How does a small protein hold on to the exposed edge of a β-strand? Such an edge offers backbone hydrogen bonds, but here the side chains around it mix charge with grease, and a partner has to accommodate both. Our target is an 8-oxo-dGTP diphosphatase from Bacillota, and our binder is a 93-residue minibinder. However plausible they sound, the structures and binding effects that follow are computed, not measured.

Here is the target: MIKVVAAVIRRGQKILICRRPEGKNLAGYWEFAGGKVEEGESKRQALVRECREELGITLSVGAEIFRAVHDYPQYSVDISFFDCTICEGQPVAKEHSRIEWVGADELKDYQFCPADGDLIEILSRGQSGI

And here is the starting binder: QKEKKITTYKMTIKQGDNIIIFLEREEKEKGKYKALVTIEDEKTGKIIFEGKYNANIKTKEDVKKFILKIYEEFAEEFGDNSPIEKIELEKLN

This is the structural model for those sequences.
């Protein structure tokens, strides 16, 4: 079981999305910033650490809004998504090939990693009731 | 061949305020189920958490244990370890 965290980073009505860099699996696909939870750290600590590394920002981490377990032949992934805002800094693409601020109604225009599909649907359908 | 059936459970947890949790269960293979769990803020009616899982949750007792595990993990992430006062589980269909 691999534990992964990802941030739904909001600014106004916009959500920050990130494009995976060249040389990685699913290069060019879009995702939310995050990464693996390391031994000895909480999910929230991992998310703050990853977003500092990837984007150069300090997150204010809110509620966990979505969690999914994905079973693959060789391993399972337990992904937790957290509502977040930026406490300090301006995001820059330190590790991603591109970052963009998009409205929830624009999310379906982007090719996201398959594991994110359920979250995209949730975020897109709730734009009037978020 | 088999008619697809989704069984829905509602758990009410009293922990100061009431917390409402729904679990929708669909059997995909013998003994293997997909579960959609939602946590609702009773005061606003707003869904505050959604989770999708694969689980072996055949009986009502399995469902009860599973929902409580998910809720306790959700609550622990925010440091809320207040004792649960009452649990009520009902099958809706």
């Amino acid at each position: 079981m691999i534990k992964v965290v990802a941030a739904v980073i909001r600014r106004g009505q916009k959500i920050l999305i990130c494009r995976r860099p060249e040389g990685k699996n699913l290069a060019g696909y879009w995702e939310f910033a995050g990464g693996k939870v390391e031994e000895g750290e909480s999910k929230r600590q991992a998310l703050v650490r990853e977003c500092r590394e990837e984007l150069g920002i300090t997150l204010s981490v809110g509620a966990e809004i979505f969690r999914a377990v994905h079973d693959y032949p060789q391993y399972s992934v337990d992904i937790s998504f957290f509502d977040c805002t930026i406490c300090e800094g301006q995001p820059v693409a330190k590790e991603h090939s591109r970052i963009e601020w998009v409205g929830a109604d624009e999310l379906k225009d982007y090719q996201f990693c398959p594991a994110d599909g359920d979250l995209i649907e949730i975020l897109s359908r709730g734009q009037s009731g978020i | 061949q088999k008619e697809k059936k989704i069984t829905t459970y509602k758990m009410t947890i009293k922990q100061g305020d009431n917390i409402i949790i729904f679990l929708e269960r669909e059997e995909k293979e013998k003994g293997k189920y997909k579960a959609l769990v939602t946590i609702e803020d009773e005061k606003t009616g707003k869904i505050i958490f959604e989770g999708k899982y694969n689980a072996n949750i055949k009986t009502k007792e399995d469902v009860k244990k599973f929902i409580l595990k998910i809720y306790e993990e959700f609550a622990e992430e925010f440091g809320d370890n207040s004792p649960i006062e009452k649990i009520e589980l009902e099958k809706l269909n």

The binder's fourth strand pairs with the target's edge, Glu50 and Lys52 making backbone hydrogen bonds to target Ile65, Arg67 and Val69. Alongside, the binder's helix reaches target Arg44, Ala63 and Arg67. Each step edits the best binder so far, which we call the parent.

We begin with p.Phe74Trp, after which predicted binding improves greatly. In the binder's helix, Phe74 only grazes target Glu64, whereas tryptophan hydrogen-bonds to that residue's backbone. The indole NH, a donor that phenylalanine lacks, plausibly anchors the helix. Binder Ile47 also gains a backbone hydrogen bond to target Gly129, and binder Phe49 and Glu77 settle against target Phe66 and Arg44, respectively. We keep the edit.

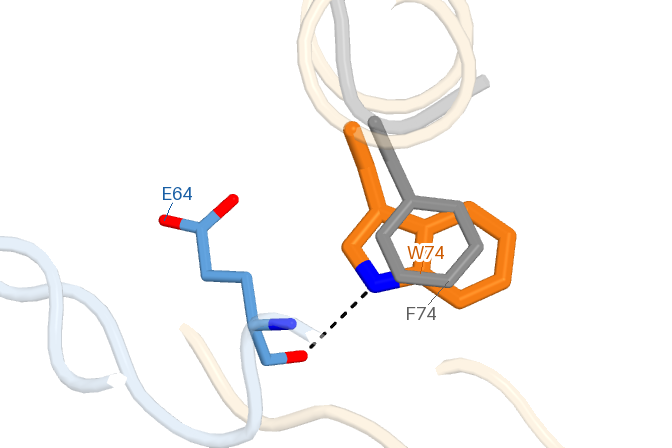
The edit p.Phe74Trp beside target Glu64, with the old side chain gray, the new one orange and the target blue. Throughout, dashed lines are the polar contacts of just the one model drawn; some don't hold up in repeat predictions, and the text doesn't count them.

Carrying p.Glu77Gln, the binder is predicted to be about as strong as the parent. Its salt bridge to target Arg44 becomes a hydrogen bond, and the amide also reaches target Ala63 and the Glu64 backbone. The trade looks even, and Glu77 stays.

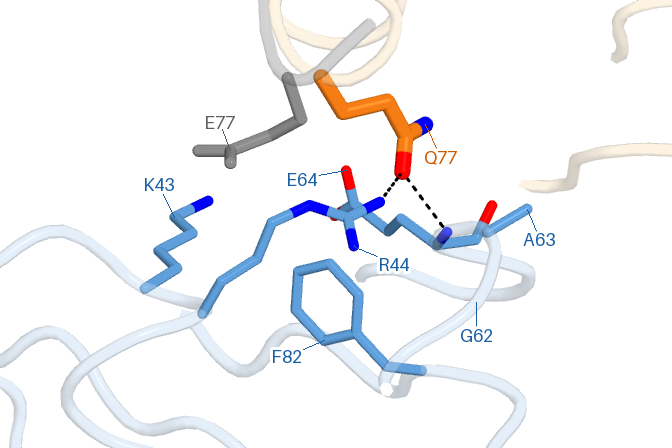
The edit p.Glu77Gln with target Arg44, Ala63, Glu64 and their neighbors.

Now p.Glu50Val in the binder: likely a better binder than the parent, by the prediction. Both residues pair with the backbone of target Ile65 and Arg67 and lie against target Phe66 and Ile122. With the contacts unchanged, I infer that valine, nonpolar and at home in a strand, suits this greasy patch better than a carboxylate does. This becomes the parent.

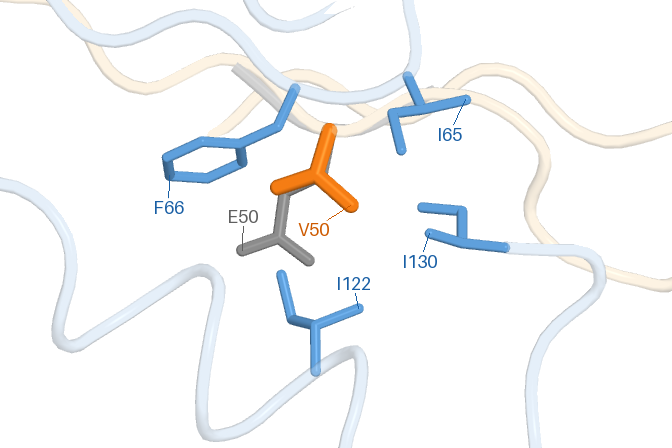
The edit p.Glu50Val among target Ile65, Phe66, Ile122 and Ile130.

Modelled binding after p.Gly51Thr deteriorates sharply. The glycine, within the pairing strand, just brushes target Arg67; with threonine, the binder cannot be placed reliably. There may be little room for a side chain here, and we keep glycine.

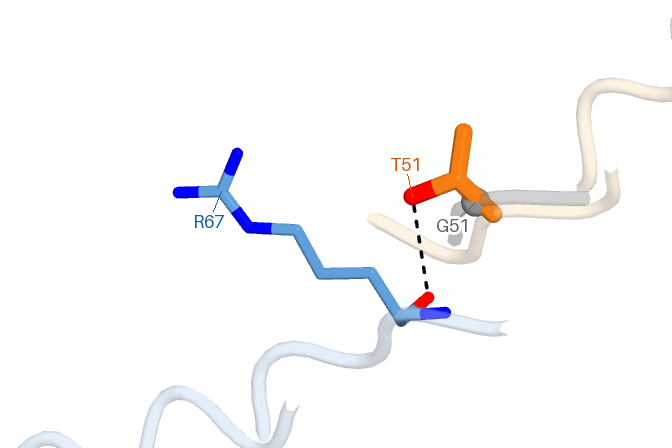
The edit p.Gly51Thr beside target Arg67.

With p.Glu73Trp, the binder is expected to be far weaker than the parent. The edit removes the helix's salt bridge to target Arg67, and no trustworthy complex emerges. Either lost charge or added bulk could be responsible. Glu73 stays.

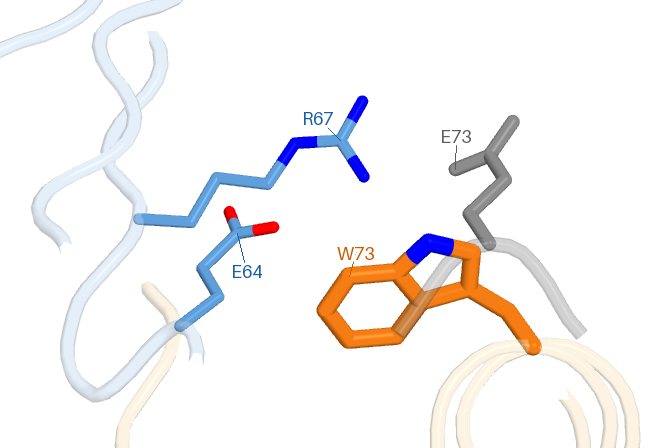
The edit p.Glu73Trp with target Glu64 and Arg67.

Next, p.Glu76Asp: predicted to be on par with the parent. Neither acid keeps in touch with the target, so shortening this side chain presumably matters little. The parent stands.

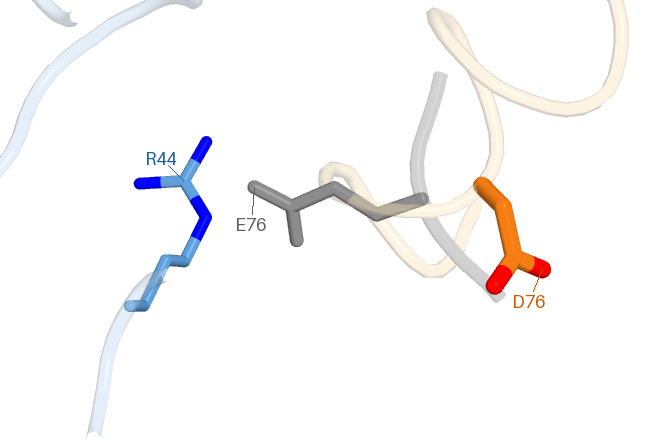
The edit p.Glu76Asp, shown with target Arg44.

After p.Ile48Leu with p.Lys52Leu, computed binding deteriorates greatly. Leu52 keeps the strand pairing and adds contact with target Ala68, but gives up the salt bridge to target Asp118. Binder position 48 loses a faint contact with target Ile130, which binder Ile47 now leans on. This step cannot divide the blame, and we take neither edit.

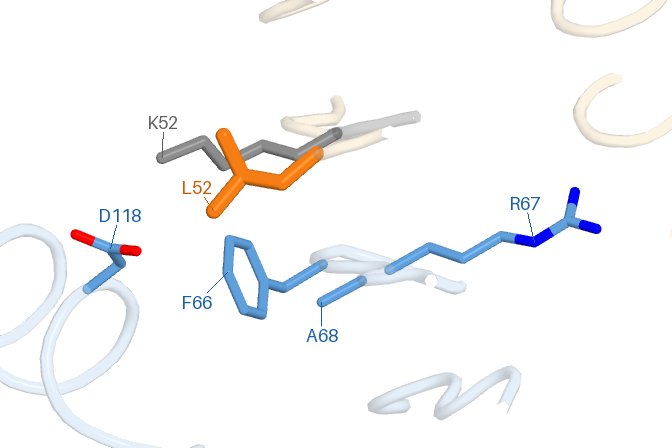
The edit p.Lys52Leu with target Phe66, Arg67, Ala68 and Asp118.

Carrying p.Ile48Thr and p.Lys52Leu, the binder is predicted to be much weaker than the parent. Leu52 makes the same trade, Thr48 also falls short of target Ile130, and binder Phe49 comes away from target Phe66. The salt bridge is a tempting explanation, but both pairs also replace Ile48. We drop this pair too.

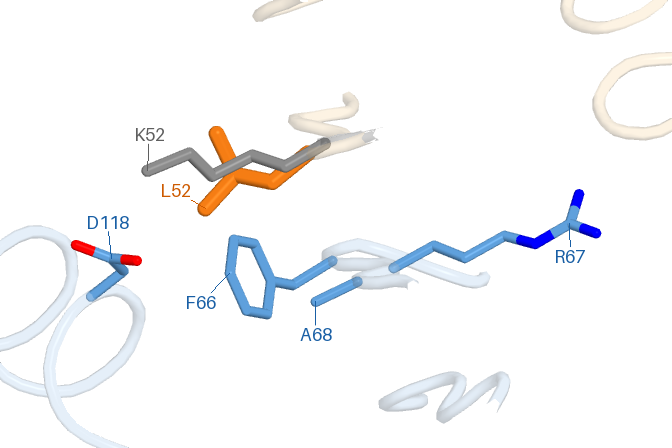
The edit p.Lys52Leu in this variant, among target Phe66, Arg67, Ala68 and Asp118.

Then p.Ile48Val with p.Phe49Val: modelled as a far poorer binder than the parent. Binder Phe49 spreads across target residues Glu64 through Arg67, a surface valine is probably too small to cover. But the variant's placement is uncertain and Ile48 changes too, so that remains a guess. Both edits are discarded.

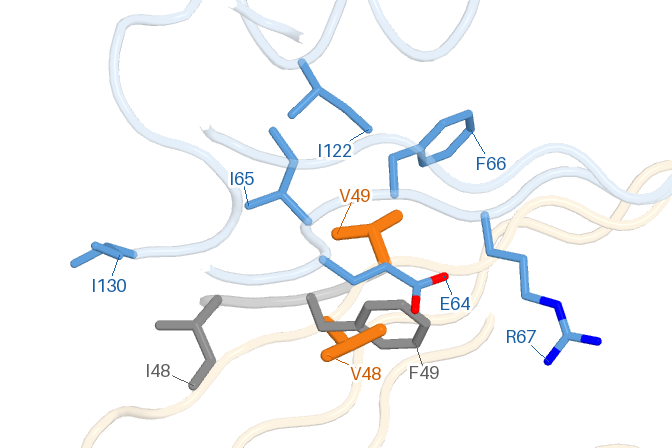
The edits p.Ile48Val and p.Phe49Val with target Glu64 through Arg67, Ile122 and Ile130.

Predicted binding after p.Phe49Trp falls steeply. The indole hydrogen-bonds to target Glu64, which binder Phe78 now also touches, but contact with target Phe66 goes. Binder Trp74 loses its hydrogen bond to the target backbone, and binder Tyr53 leaves target Arg67. The larger ring seems to win its bond at its neighbors' expense, so Phe49 stays.

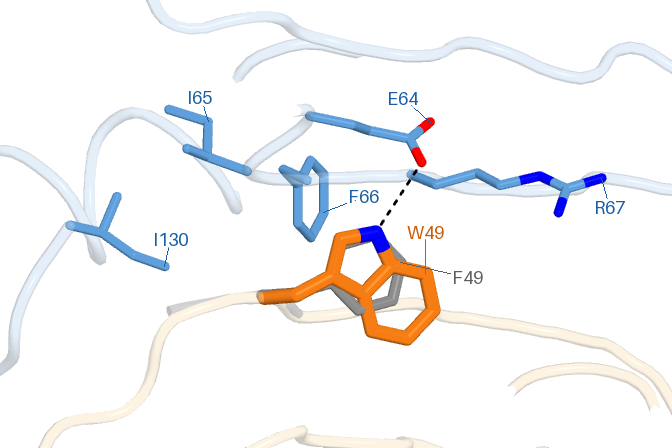
The edit p.Phe49Trp with target Glu64 through Arg67 and Ile130.

With p.Lys46Gln, the binder is expected to be much the same as the parent. Either loop residue rests against target Ser128 and Gly129, suggesting that this contact needs no charge. We retain lysine.

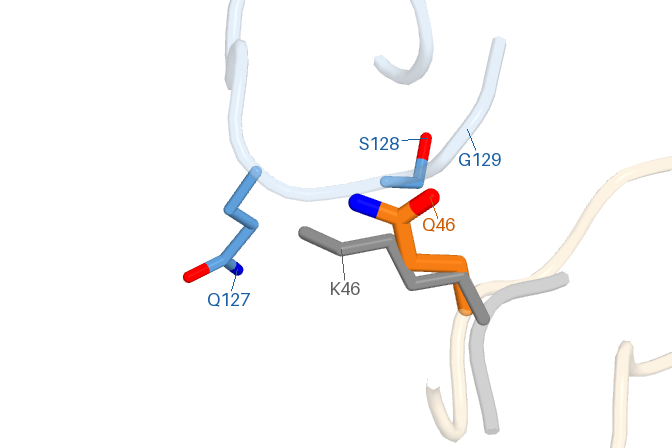
The edit p.Lys46Gln beside target Gln127, Ser128 and Gly129.

Now p.Val50Ile with p.Lys52Leu: computed to be level with the parent, which stays. Ile50 extends to target Ile130, while Leu52 again exchanges the salt bridge to target Asp118 for contact with target Ala68. So leucine can be tolerated here. That shifts suspicion for the earlier leucine pairs toward the loss of binder Ile48, although its light contacts explain little and Ile50 could be compensating.

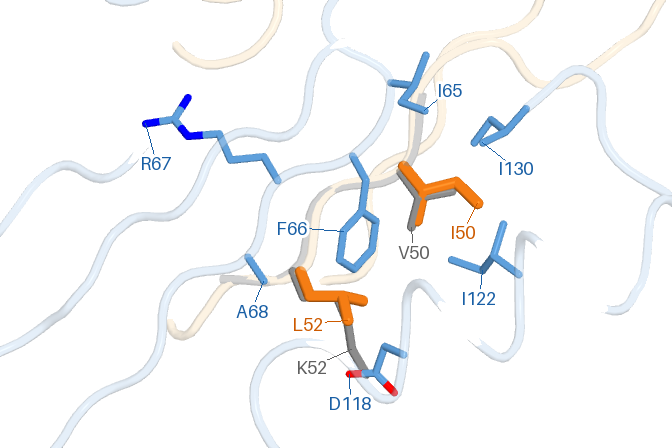
The edits p.Val50Ile and p.Lys52Leu with target Phe66, Ala68, Asp118, Ile122 and Ile130.

After p.Leu36Lys with p.Tyr53Phe, predicted binding improves. Binder position 36, on the third strand, has no lasting contact with the target either way. Phe53 lies against target Arg67 and Val69 just as tyrosine does, and binder Lys52 loses contact with target Phe66. These contacts do not explain the gain, and neither edit can claim it alone. Both go forward.

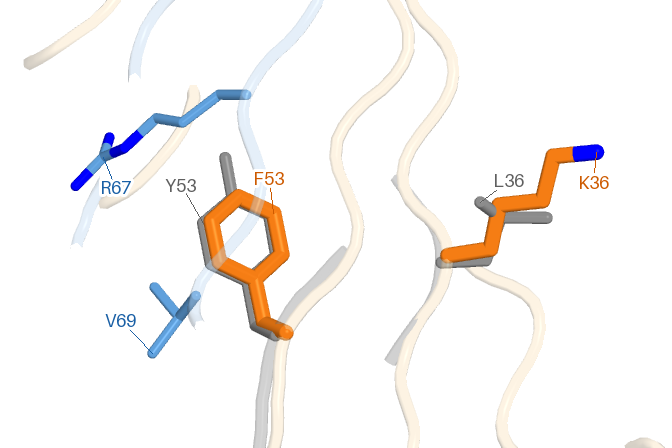
The edits p.Leu36Lys and p.Tyr53Phe, shown with target Arg67 and Val69.

Carrying p.Gly51Trp and p.Phe78Leu, the binder is modelled as far weaker than this new parent. Trp51 lies on target Arg67 while binder Phe53 leaves it, and Leu78 loses phenylalanine's contact with target Ala63. Binder Lys52 gains target Ala68, but binder Lys46 and Ile47 release target Gly129. Crowding at position 51 would fit the threonine result, though either edit could do the damage. Neither is kept.

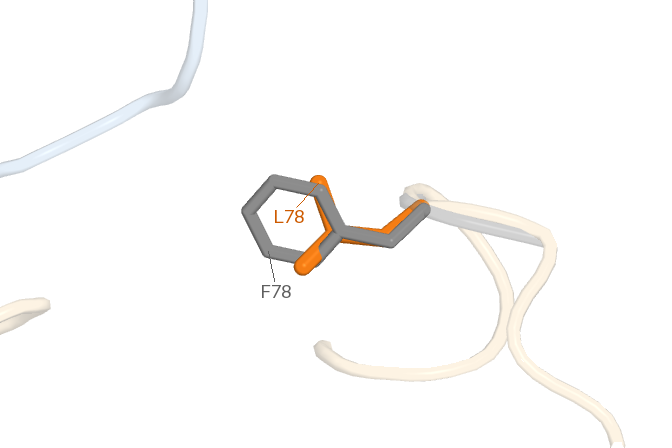
The edit p.Phe78Leu, with the old binder laid onto the new pose and no target residue near enough to draw.

We return to p.Glu77Gln, on the current parent: again predicted to be on par. Glutamate forms a salt bridge with target Arg44 and touches target Phe82; glutamine instead hydrogen-bonds to Arg44 and the target's Glu64 backbone. Either polar arrangement seems to serve, and glutamate remains.

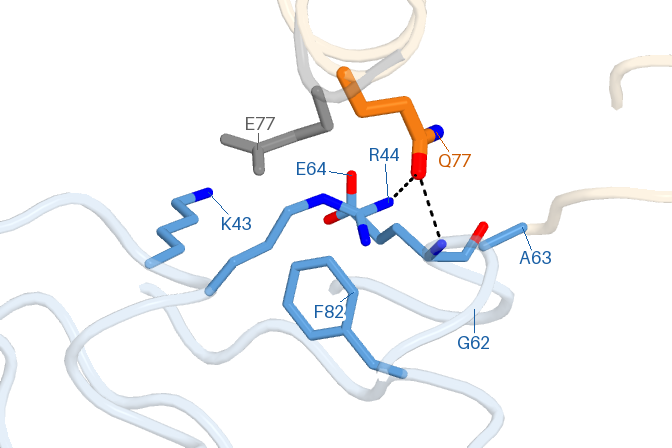
The edit p.Glu77Gln with target Arg44, Glu64, Phe82 and their neighbors.

Computed binding after p.Lys60Glu remains comparable. Neither residue engages the target, which may be why reversing this helix charge matters little, even though binder Glu77 loses a backbone hydrogen bond with target Arg44. The parent is unchanged.

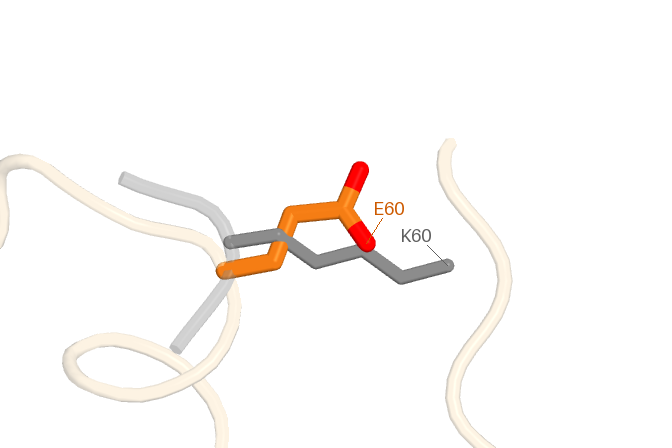
The edit p.Lys60Glu, with no target residue close enough to show.

With p.Lys52Asn and p.Trp74Arg, the binder is expected to be far weaker than the parent. Asn52 replaces the salt bridge to target Asp118 with a hydrogen bond. Arg74 still bonds to the backbone of target Glu64, but lacks the ring's close fit against that residue, and the binder's loop lets go of target Gly129. Perhaps a donor alone is not enough at position 74, though the edits are not separated. We keep neither.

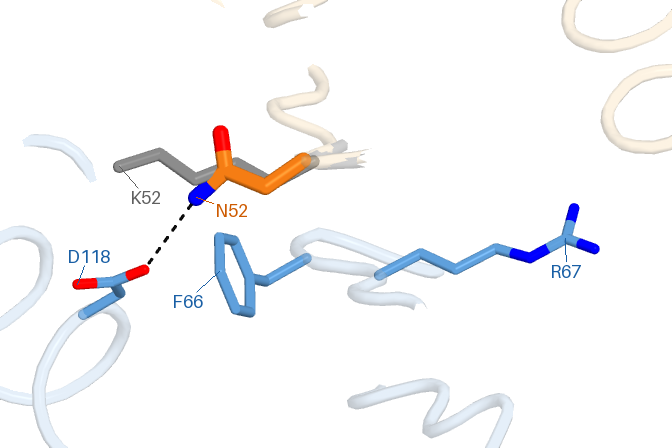
The edit p.Lys52Asn with target Phe66, Arg67 and Asp118.

Next, p.Val50Ile by itself: predicted to match the parent. Isoleucine preserves valine's contacts and adds target Ile130 without evident benefit, which argues against its having masked a large penalty from Leu52. Valine stays.

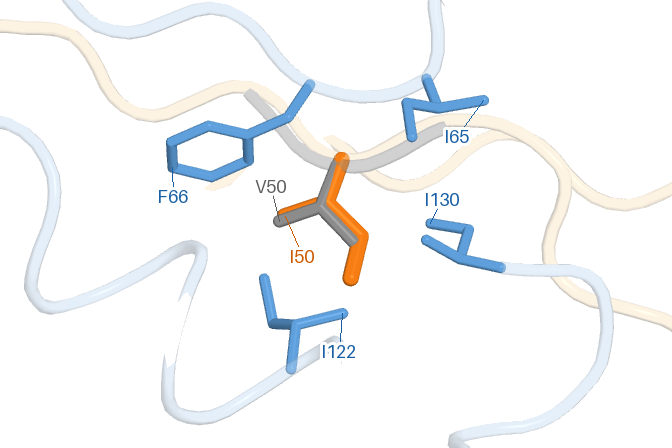
The edit p.Val50Ile among target Ile65, Phe66, Ile122 and Ile130.

Modelled binding after p.Ile47Val stays comparable. This loop residue holds target Gly129 backbone to backbone, a bond that survives the smaller side chain. We leave isoleucine in place.

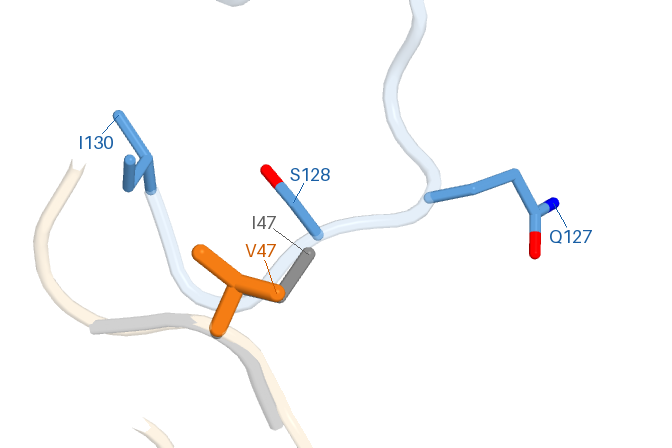
The edit p.Ile47Val with target Gln127, Ser128 and Ile130.

The best design therefore carries p.Leu36Lys, p.Glu50Val, p.Tyr53Phe and p.Phe74Trp. It is predicted to bind far better than the start, with a confidently modelled interface.

Here is its sequence: QKEKKITTYKMTIKQGDNIIIFLEREEKEKGKYKAKVTIEDEKTGKIIFVGKFNANIKTKEDVKKFILKIYEEWAEEFGDNSPIEKIELEKLN

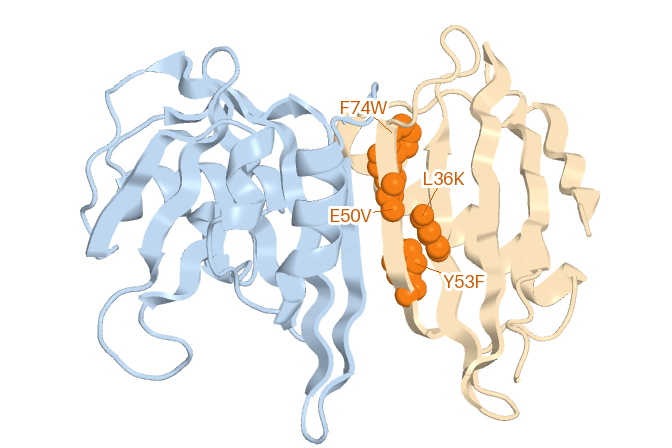
The whole final complex, with the target pale blue, the binder pale orange and the side chains that differ from the start as orange spheres.

So what does this target want? The predictions favor a strand that pairs with its edge through binder positions 50 and 52, with valine or isoleucine at 50 facing target Phe66 and Ile122. Along that binder strand they favor isoleucine at 48, phenylalanine at 49, glycine at 51 and phenylalanine at 53, the last tested only alongside Lys36. Binder Lys52 complements target Asp118, although leucine is tolerated together with Ile50.

On the binder's helix, they favor tryptophan at 74, offering both a ring and a donor to target Glu64, and glutamate at 73 opposite target Arg67. Glutamate or glutamine serves at 77, opposite target Arg44. They count against adding a side chain at 51, resizing Phe49, putting a bulky neutral ring at 73 and, on the evidence of paired edits only, replacing Ile48. And they give little reward for a new contact that comes at the cost of those around it.